# Mutational analysis of a nanobody against a DUF995 protein

The target was a DUF995 domain-containing protein from Gammaproteobacteria, possibly a single domain of it. Its site combined strands rich in aromatic side chains with loops carrying polar and charged ones.

Target sequence: MLTLNAKKSVYLTLAAAVTSAALLVSGAANANSAPSAQEISDAVSDHSYQGSMSEPNSGFNEYYAPDGTIHGKGYTGEWTTRAGEMCFAYGEGPTCYGVSLDGPSMVLRMDGEIKGSGMLIPGNTVK

Starting nanobody: DVQLQASGGGSVQAGGSLRLSCVASQNIDNFATLGWYRQVPGSQRERVALIQPGLIEYAGSVEGRFTISRDNAKNSIYLQMNNLKPEDSAVYYCRAYSRTSYWGQGTQVTVSS

The two are predicted to dock like this:
Amino acid sequence: MLTLNAKKSVYLTLAAAVTSAALLVSGAANANSAPSAQEISDAVSDHSYQGSMSEPNSGFNEYYAPDGTIHGKGYTGEWTTRAGEMCFAYGEGPTCYGVSLDGPSMVLRMDGEIKGSGMLIPGNTVK
Amino acid sequence: DVQLQASGGGSVQAGGSLRLSCVASQNIDNFATLGWYRQVPGSQRERVALIQPGLIEYAGSVEGRFTISRDNAKNSIYLQMNNLKPEDSAVYYCRAYSRTSYWGQGTQVTVSS
Repeated sequence: MLTLNAKKSVYLTLAAAVTSAALLVSGAANANSAPSAQEISDAVSDHSYQGSMSEPNSGFNEYYAPDGTIHGKGYTGEWTTRAGEMCFAYGEGPTCYGVSLDGPSMVLRMDGEIKGSGMLIPGNTVK
Repeated sequence: DVQLQASGGGSVQAGGSLRLSCVASQNIDNFATLGWYRQVPGSQRERVALIQPGLIEYAGSVEGRFTISRDNAKNSIYLQMNNLKPEDSAVYYCRAYSRTSYWGQGTQVTVSS
């Protein structure tokens, strides 16, 4: 069944409060599940990811356009999602990281270790 | 054109420390990825550490001993290398890239047992 990447393609059907359907799947997020590809995409698309690293003057800011492109200050890249992960390509790659979302906060992990963290801000904040 | 100047290499005894620096001729915010690589003669360059927006990664052989960092105001990238081992001996290169790669000229690190 039925759930779905292009926004919009299917709903409207079942009154059947689409209850289970999905079971699958298993698709409903629960407290212990990683977010789905669509949940990650919805959180990052048309948002900028901002934060700072551990040192002064180490800040970052990049925009994730709905068409799957990344726009930084002087660079571009591509982003995609899959179950539990977001993948980034900046000329090489892609490299994929596990995603945790908590409100506007996004944490990126690999092998259980946090590799990055920051805030998702609606729109393009890259100047 | 972008120039990267690497420095800070040298000779140390095993267990010692070195700090490598790489100064870019332009704003390092202009690059998606900043990193350090190393090469022993006759081998391919291997990735040591990377910084991407919000992300830092290390090769398994150096994790816990090496720390990459950046200072945007100084257009600089650093590699703090602690608890050095003879197998860390190599020429270390900084790299800045997105579509185009720019490399520093390299700085030699030699660790004696």

Residues are numbered sequentially along each chain, not by an antibody scheme. All structures were computed, and each effect came from comparing modelled interfaces, not from measurement. Each candidate was made from the best design so far, the incumbent. Mutations always refer to the binder.

## 1. S98K

S98, in CDR3, only grazed target Y75, Y90 and G91. The predicted effect of S98K was a large impairment. No reliable pose emerged, leaving the loss unexplained, and the starting design stayed.

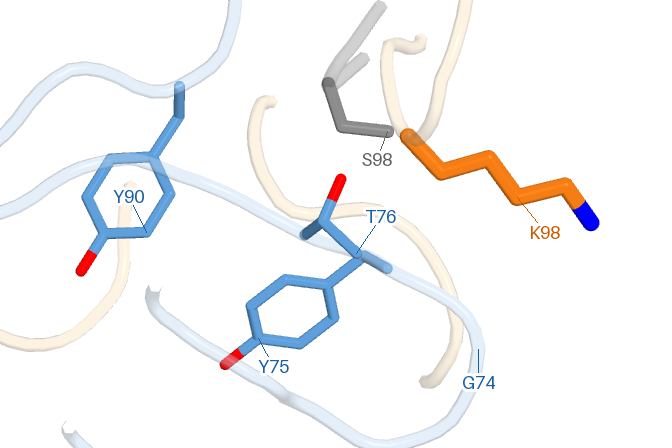
S98K near target G74, Y75, T76 and Y90, with the old side chain gray, the new one orange and target residues blue. Dashes in these pictures mark polar contacts in a single prediction; the discussion ignores those that don't recur across predictions.

## 2. D29Y+S98G

D29, in CDR1, lay against target K73, while S98 made only marginal contact. The binder with D29Y+S98G was predicted to underperform the incumbent badly. Its placement was uncertain; removing an acid beside a lysine or loosening CDR3 could each have contributed.

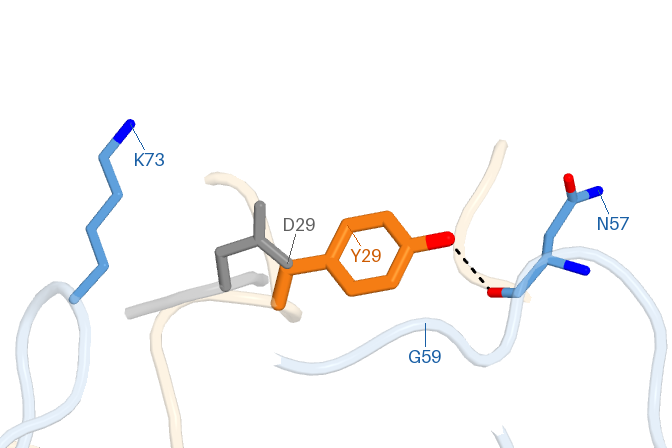
D29Y with target N57, G59 and K73.

## 3. Q52I+Y97W

Q52, in CDR2, rested on target Y90, and the binder's Y97, in CDR3, on target E92. The computed verdict on Q52I+Y97W was reduced binding. Without a dependable pose, the lost amide and the larger ring could not be told apart as causes.

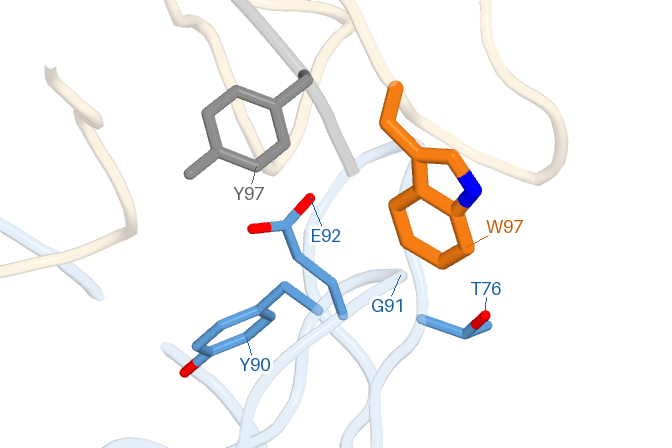
Y97W with target T76, Y90, G91 and E92.

## 4. I56W

I56, in CDR2, touched target M53 and formed a backbone-to-backbone hydrogen bond with target K115. The I56W variant was expected to bind more weakly than the incumbent. It could not be placed with confidence, but the bulky indole may have disturbed that close backbone pairing.

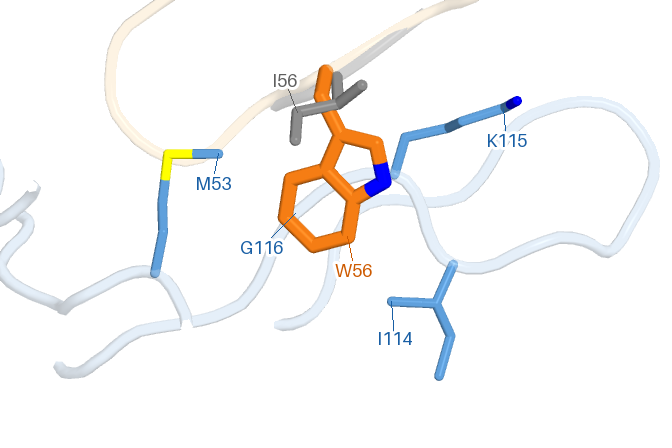
I56W with target M53, I114, K115 and G116.

## 5. F31Y+Y97I

F31, in CDR1, brushed target Y75, and binder Y97 leaned on target E92. For F31Y+Y97I, the model indicated a severe impairment. No trustworthy complex showed whether the added hydroxyl or the lost ring mattered more.

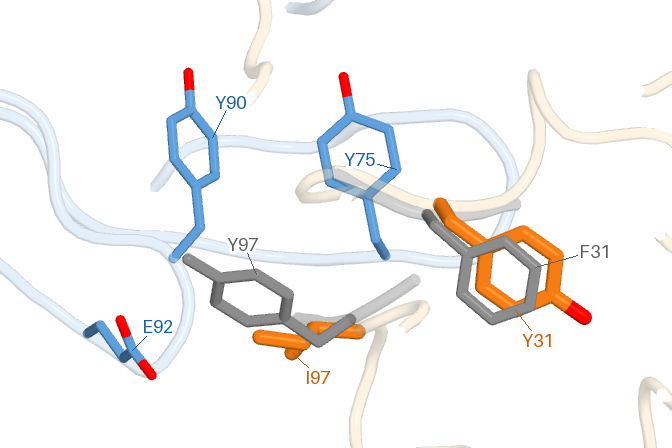
Y97I and F31Y with target Y75, Y90 and E92.

## 6. A32P+P53V

A32, in CDR1, contacted target Y75 and Y90; P53, in CDR2, contacted target F60, E62 and Y90. The binder with A32P+P53V was predicted to outbind the incumbent, and replaced it.

Both new residues kept the same partners. Elsewhere, binder I51 reached target M53, binder L55 reached target G116, and framework R70 hydrogen-bonded to the backbone of target G59, while binder E57 lost its packing against target Y97. A stiffer CDR1 and a reseated CDR2 may have fitted the aromatic surface better, but neither mutation could be credited alone.

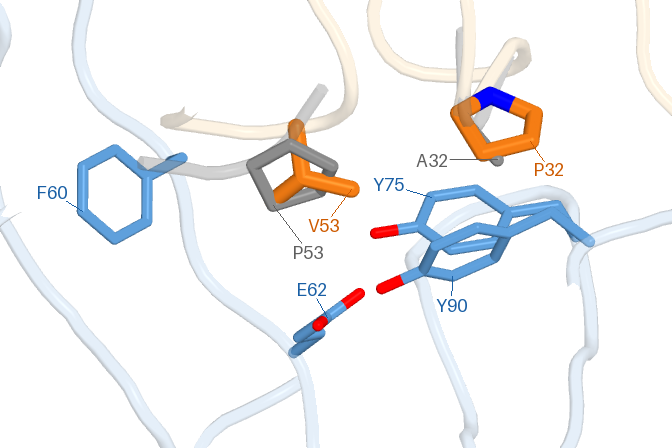
P53V and A32P with target F60, E62, Y75 and Y90.

## 7. Y97N

Binder Y97 still lay against target E92. The modelled verdict on Y97N was sharply reduced binding. The pose was unresolved, but this single change suggested that a small polar group could not replace tyrosine's broad surface.

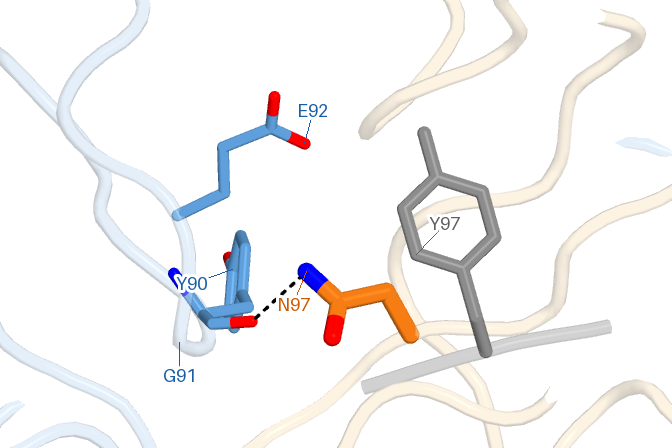
Y97N with target Y90, G91 and E92.

## 8. V53P+L55F

In CDR2, V53 met target F60, E62 and Y90, and L55 met target Y97, L108, K115 and G116. The V53P+L55F variant was expected to bind far more weakly than the incumbent and had no convincing pose. Phenylalanine may have crowded the leucine's niche, although restoring proline also undid part of the earlier change.

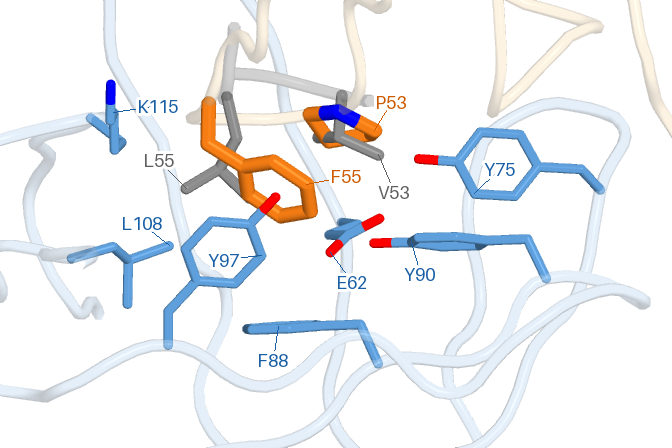
L55F and V53P with target E62, Y75, F88, Y90, Y97, L108 and K115.

## 9. N27V+Y97F

N27, in CDR1, scarcely reached target K73, while binder Y97 bordered target E92. N27V+Y97F brought a large predicted impairment, with no settled pose. The tyrosine hydroxyl might have mattered, but the accompanying mutation prevented that conclusion.

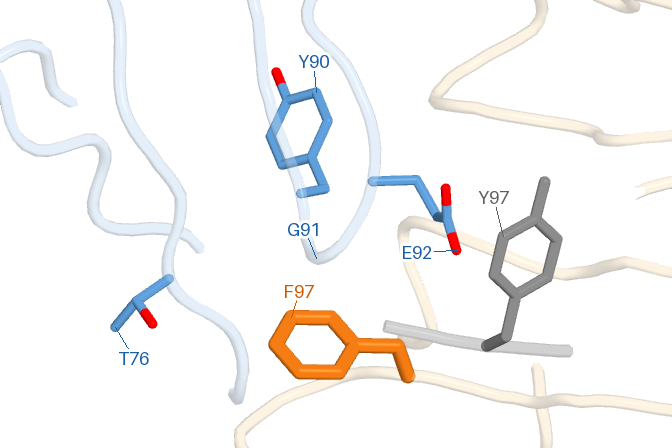
Y97F with target T76, Y90, G91 and E92.

## 10. G54M

G54, in CDR2, lightly touched target M53, F60, K115 and G116. The binder with G54M was predicted roughly to match the incumbent, which was retained.

Methionine packed against target Y49, F60, E62 and L108, and binder V53 gained target Y75. Binder L55 lost target G116, and binder R99 lost a hydrogen bond to target T76. There was evidently room for a side chain, though fitting one this long and flexible may have offset the gain.

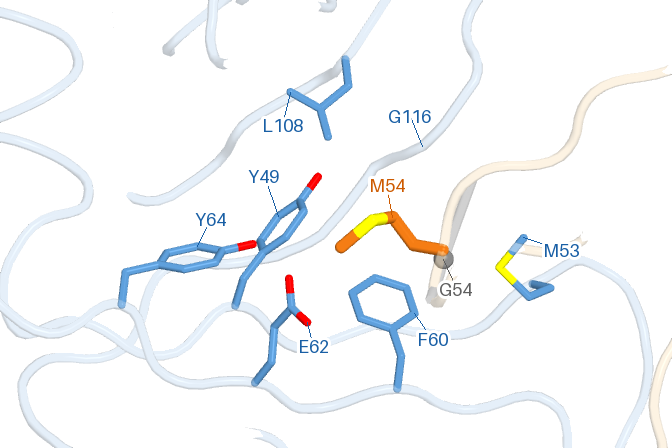
G54M with target Y49, M53, F60, E62, Y64, L108 and G116.

## 11. V53I+L55W

Binder V53 sat on target F60, E62 and Y90, with binder L55 among target Y97, L108, K115 and G116. The computed verdict on V53I+L55W was greatly reduced binding. No reliable arrangement was found; enlarging both residues plausibly overfilled the interface.

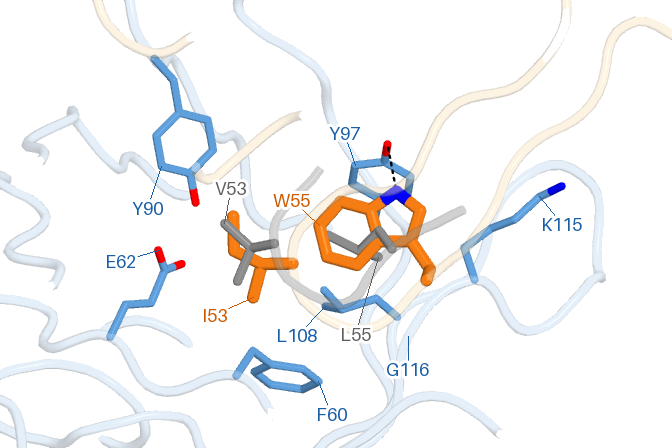
L55W and V53I with target F60, E62, Y90, Y97, L108, K115 and G116.

## 12. P32T+L55I

Binder P32 rested on target Y75 and Y90, and binder L55 occupied its niche beside target L108. The P32T+L55I variant was expected to bind much more weakly than the incumbent. Its pose was doubtful, and either losing proline's rigidity or moving leucine's branch point could have been responsible.

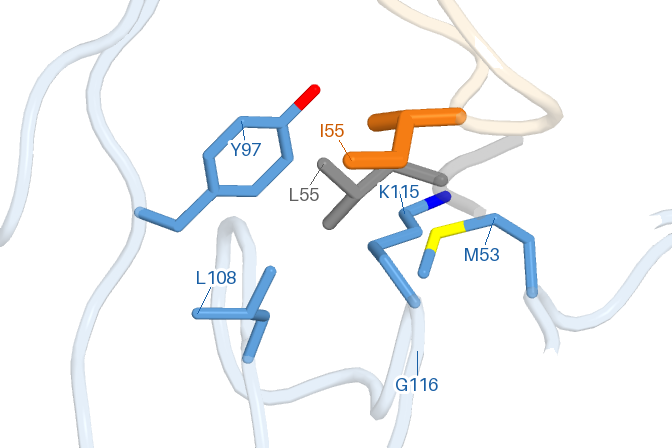
L55I with target M53, Y97, L108, K115 and G116.

## 13. D29G+F31L

In CDR1, D29 contacted target K73 and F31 skimmed target Y75. The modelled effect of D29G+F31L was a severe impairment. No firm pose resulted, though trimming both side chains may have left the loop poorly organized.

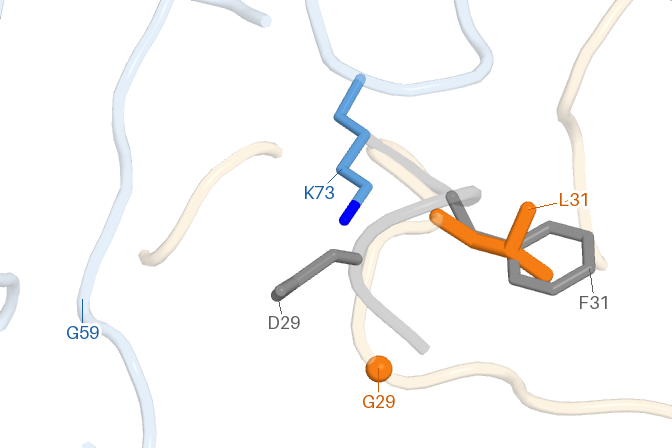
D29G and F31L with target G59 and K73.

## 14. G54A

Binder G54 still made only glancing contact with target M53, F60, K115 and G116. The binder with G54A was predicted to outbind the incumbent and was carried forward.

The new methyl group packed against target Y49 and F60. Binder V53 gained target Y75 and binder L55 gained target F88, while the L55 contact with target G116 and the R99 bond to target T76 disappeared, as with methionine. Alanine probably filled a small hydrophobic gap and restrained the loop without the cost of a long side chain.

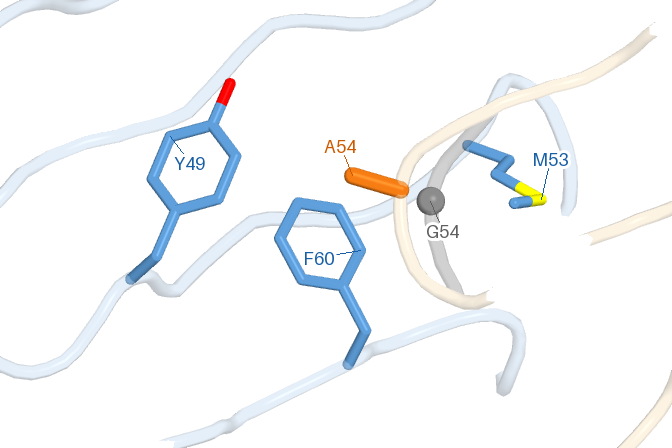
G54A with target Y49, M53 and F60.

## 15. I51S+S98D

I51, in CDR2, lay against target M53, and binder S98 grazed target G74, Y75 and Y90. The predicted verdict on I51S+S98D was heavily reduced binding. The complex was poorly defined; lost hydrophobic contact and an acid facing aromatic rings were both possible causes.

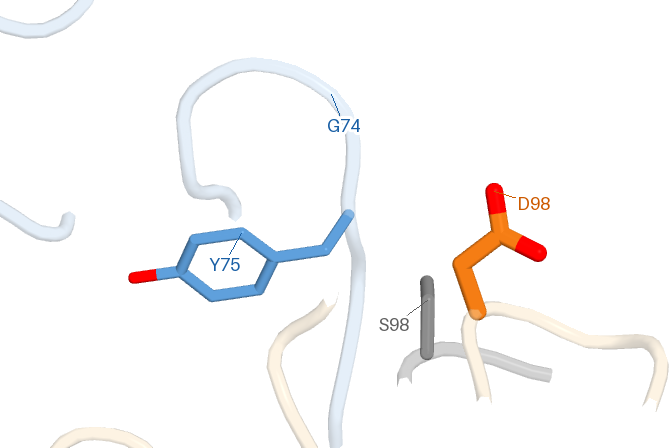
S98D with target G74 and Y75.

## 16. S98K

Binder S98 remained in slight contact with target G74, Y75 and Y90. The S98K variant was now expected to bind more strongly than the incumbent, and succeeded it.

Lysine hydrogen-bonded to the backbone of target G74 and packed against target Y75, roles suited to its amine and long aliphatic stem. The same mutation had fared very poorly in the starting design, so A32P+P53V, G54A or their combination presumably established a pose in which it could help.

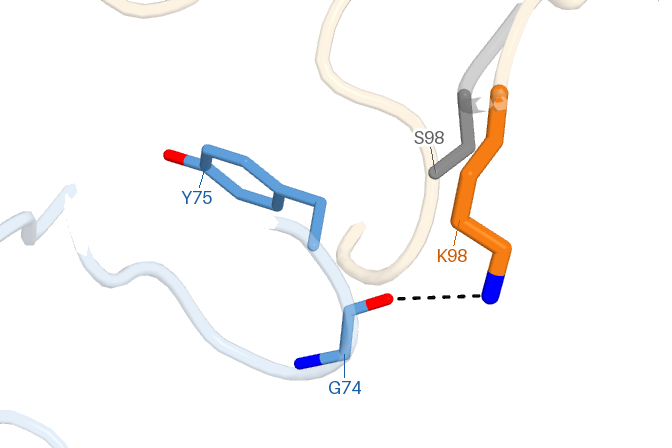
S98K with target G74 and Y75.

## 17. I51N

Binder I51 still contacted target M53. I51N produced a large computed impairment and no credible pose. A polar amide was probably a poor partner for methionine, in keeping with the result for I51S+S98D.

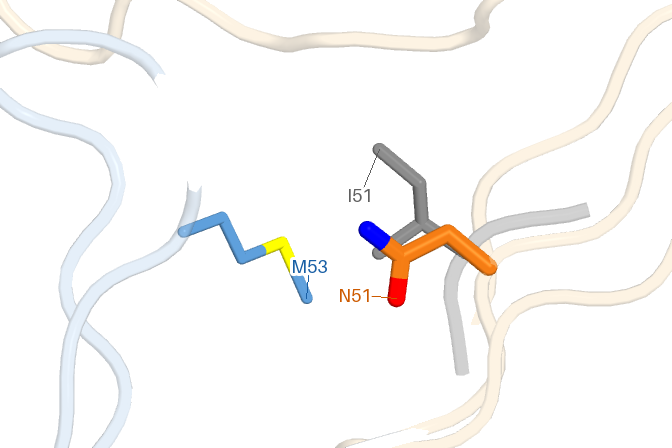
I51N beside target M53, with the variant laid onto the earlier design's pose.

## 18. Y97R

Binder Y97 now hydrogen-bonded to the backbone of target G91 and packed against target G91 and E92. The binder with Y97R was predicted to fall far short of the incumbent.

Arginine formed a salt bridge with target E92 and bonded to the backbone of target Y90, and binder R70 regained its bond to target G59. However, the G91 contacts vanished, as did the packing of binder E57 on target Y97 and of binder K98 on target Y75. Since binder R95 already paired with E92, another positive charge probably could not repay the loss of tyrosine's fit.

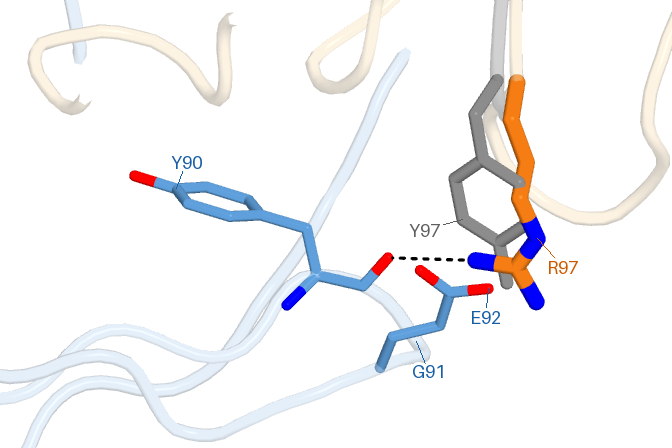
Y97R with target Y90, G91 and E92.

## The final design and the target's preferences

The best design was candidate 16, carrying A32P+P53V+G54A+S98K. It was predicted to bind far better than the starting nanobody, with a confidently modelled interface.

Final sequence: DVQLQASGGGSVQAGGSLRLSCVASQNIDNFPTLGWYRQVPGSQRERVALIQVALIEYAGSVEGRFTISRDNAKNSIYLQMNNLKPEDSAVYYCRAYKRTSYWGQGTQVTVSS

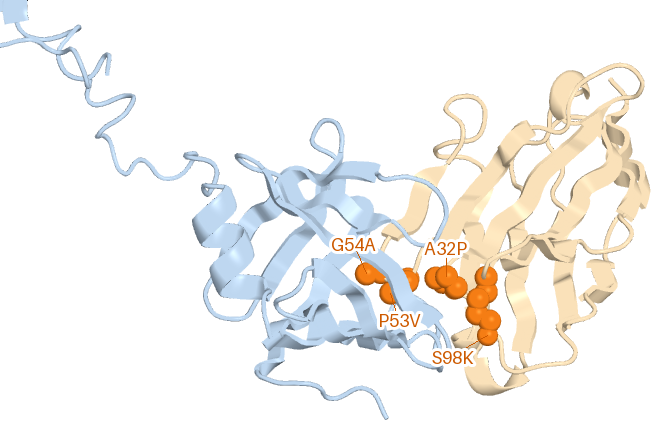
The final complex, with the target pale blue, the binder pale orange and side chains that differ from the start as orange spheres.

The predictions favored compact hydrophobic residues across the target's aromatic face: binder P32 on Y75 and Y90, V53 on F60, E62, Y75 and Y90, and A54 on Y49 and F60. They also favored keeping binder L55 against target F88, Y97, L108 and K115, and isoleucines 51 and 56 against target M53. Backbone pairing of binder I56 with target K115, and of framework N72 with target N57, was present in both the starting and final designs.

In CDR3, the preferred arrangement was R95 paired with target E92, tyrosine at 97 against target G91 and E92, and lysine at 98 reaching target G74 and Y75, the last only once CDR1 and CDR2 had been adjusted. The predictions argued against polar residues at binder position 51, tryptophan at 56 and replacing the tyrosine at 97. Changes to binder D29, F31 and L55 also fared poorly, although these were only ever tested in pairs of mutations.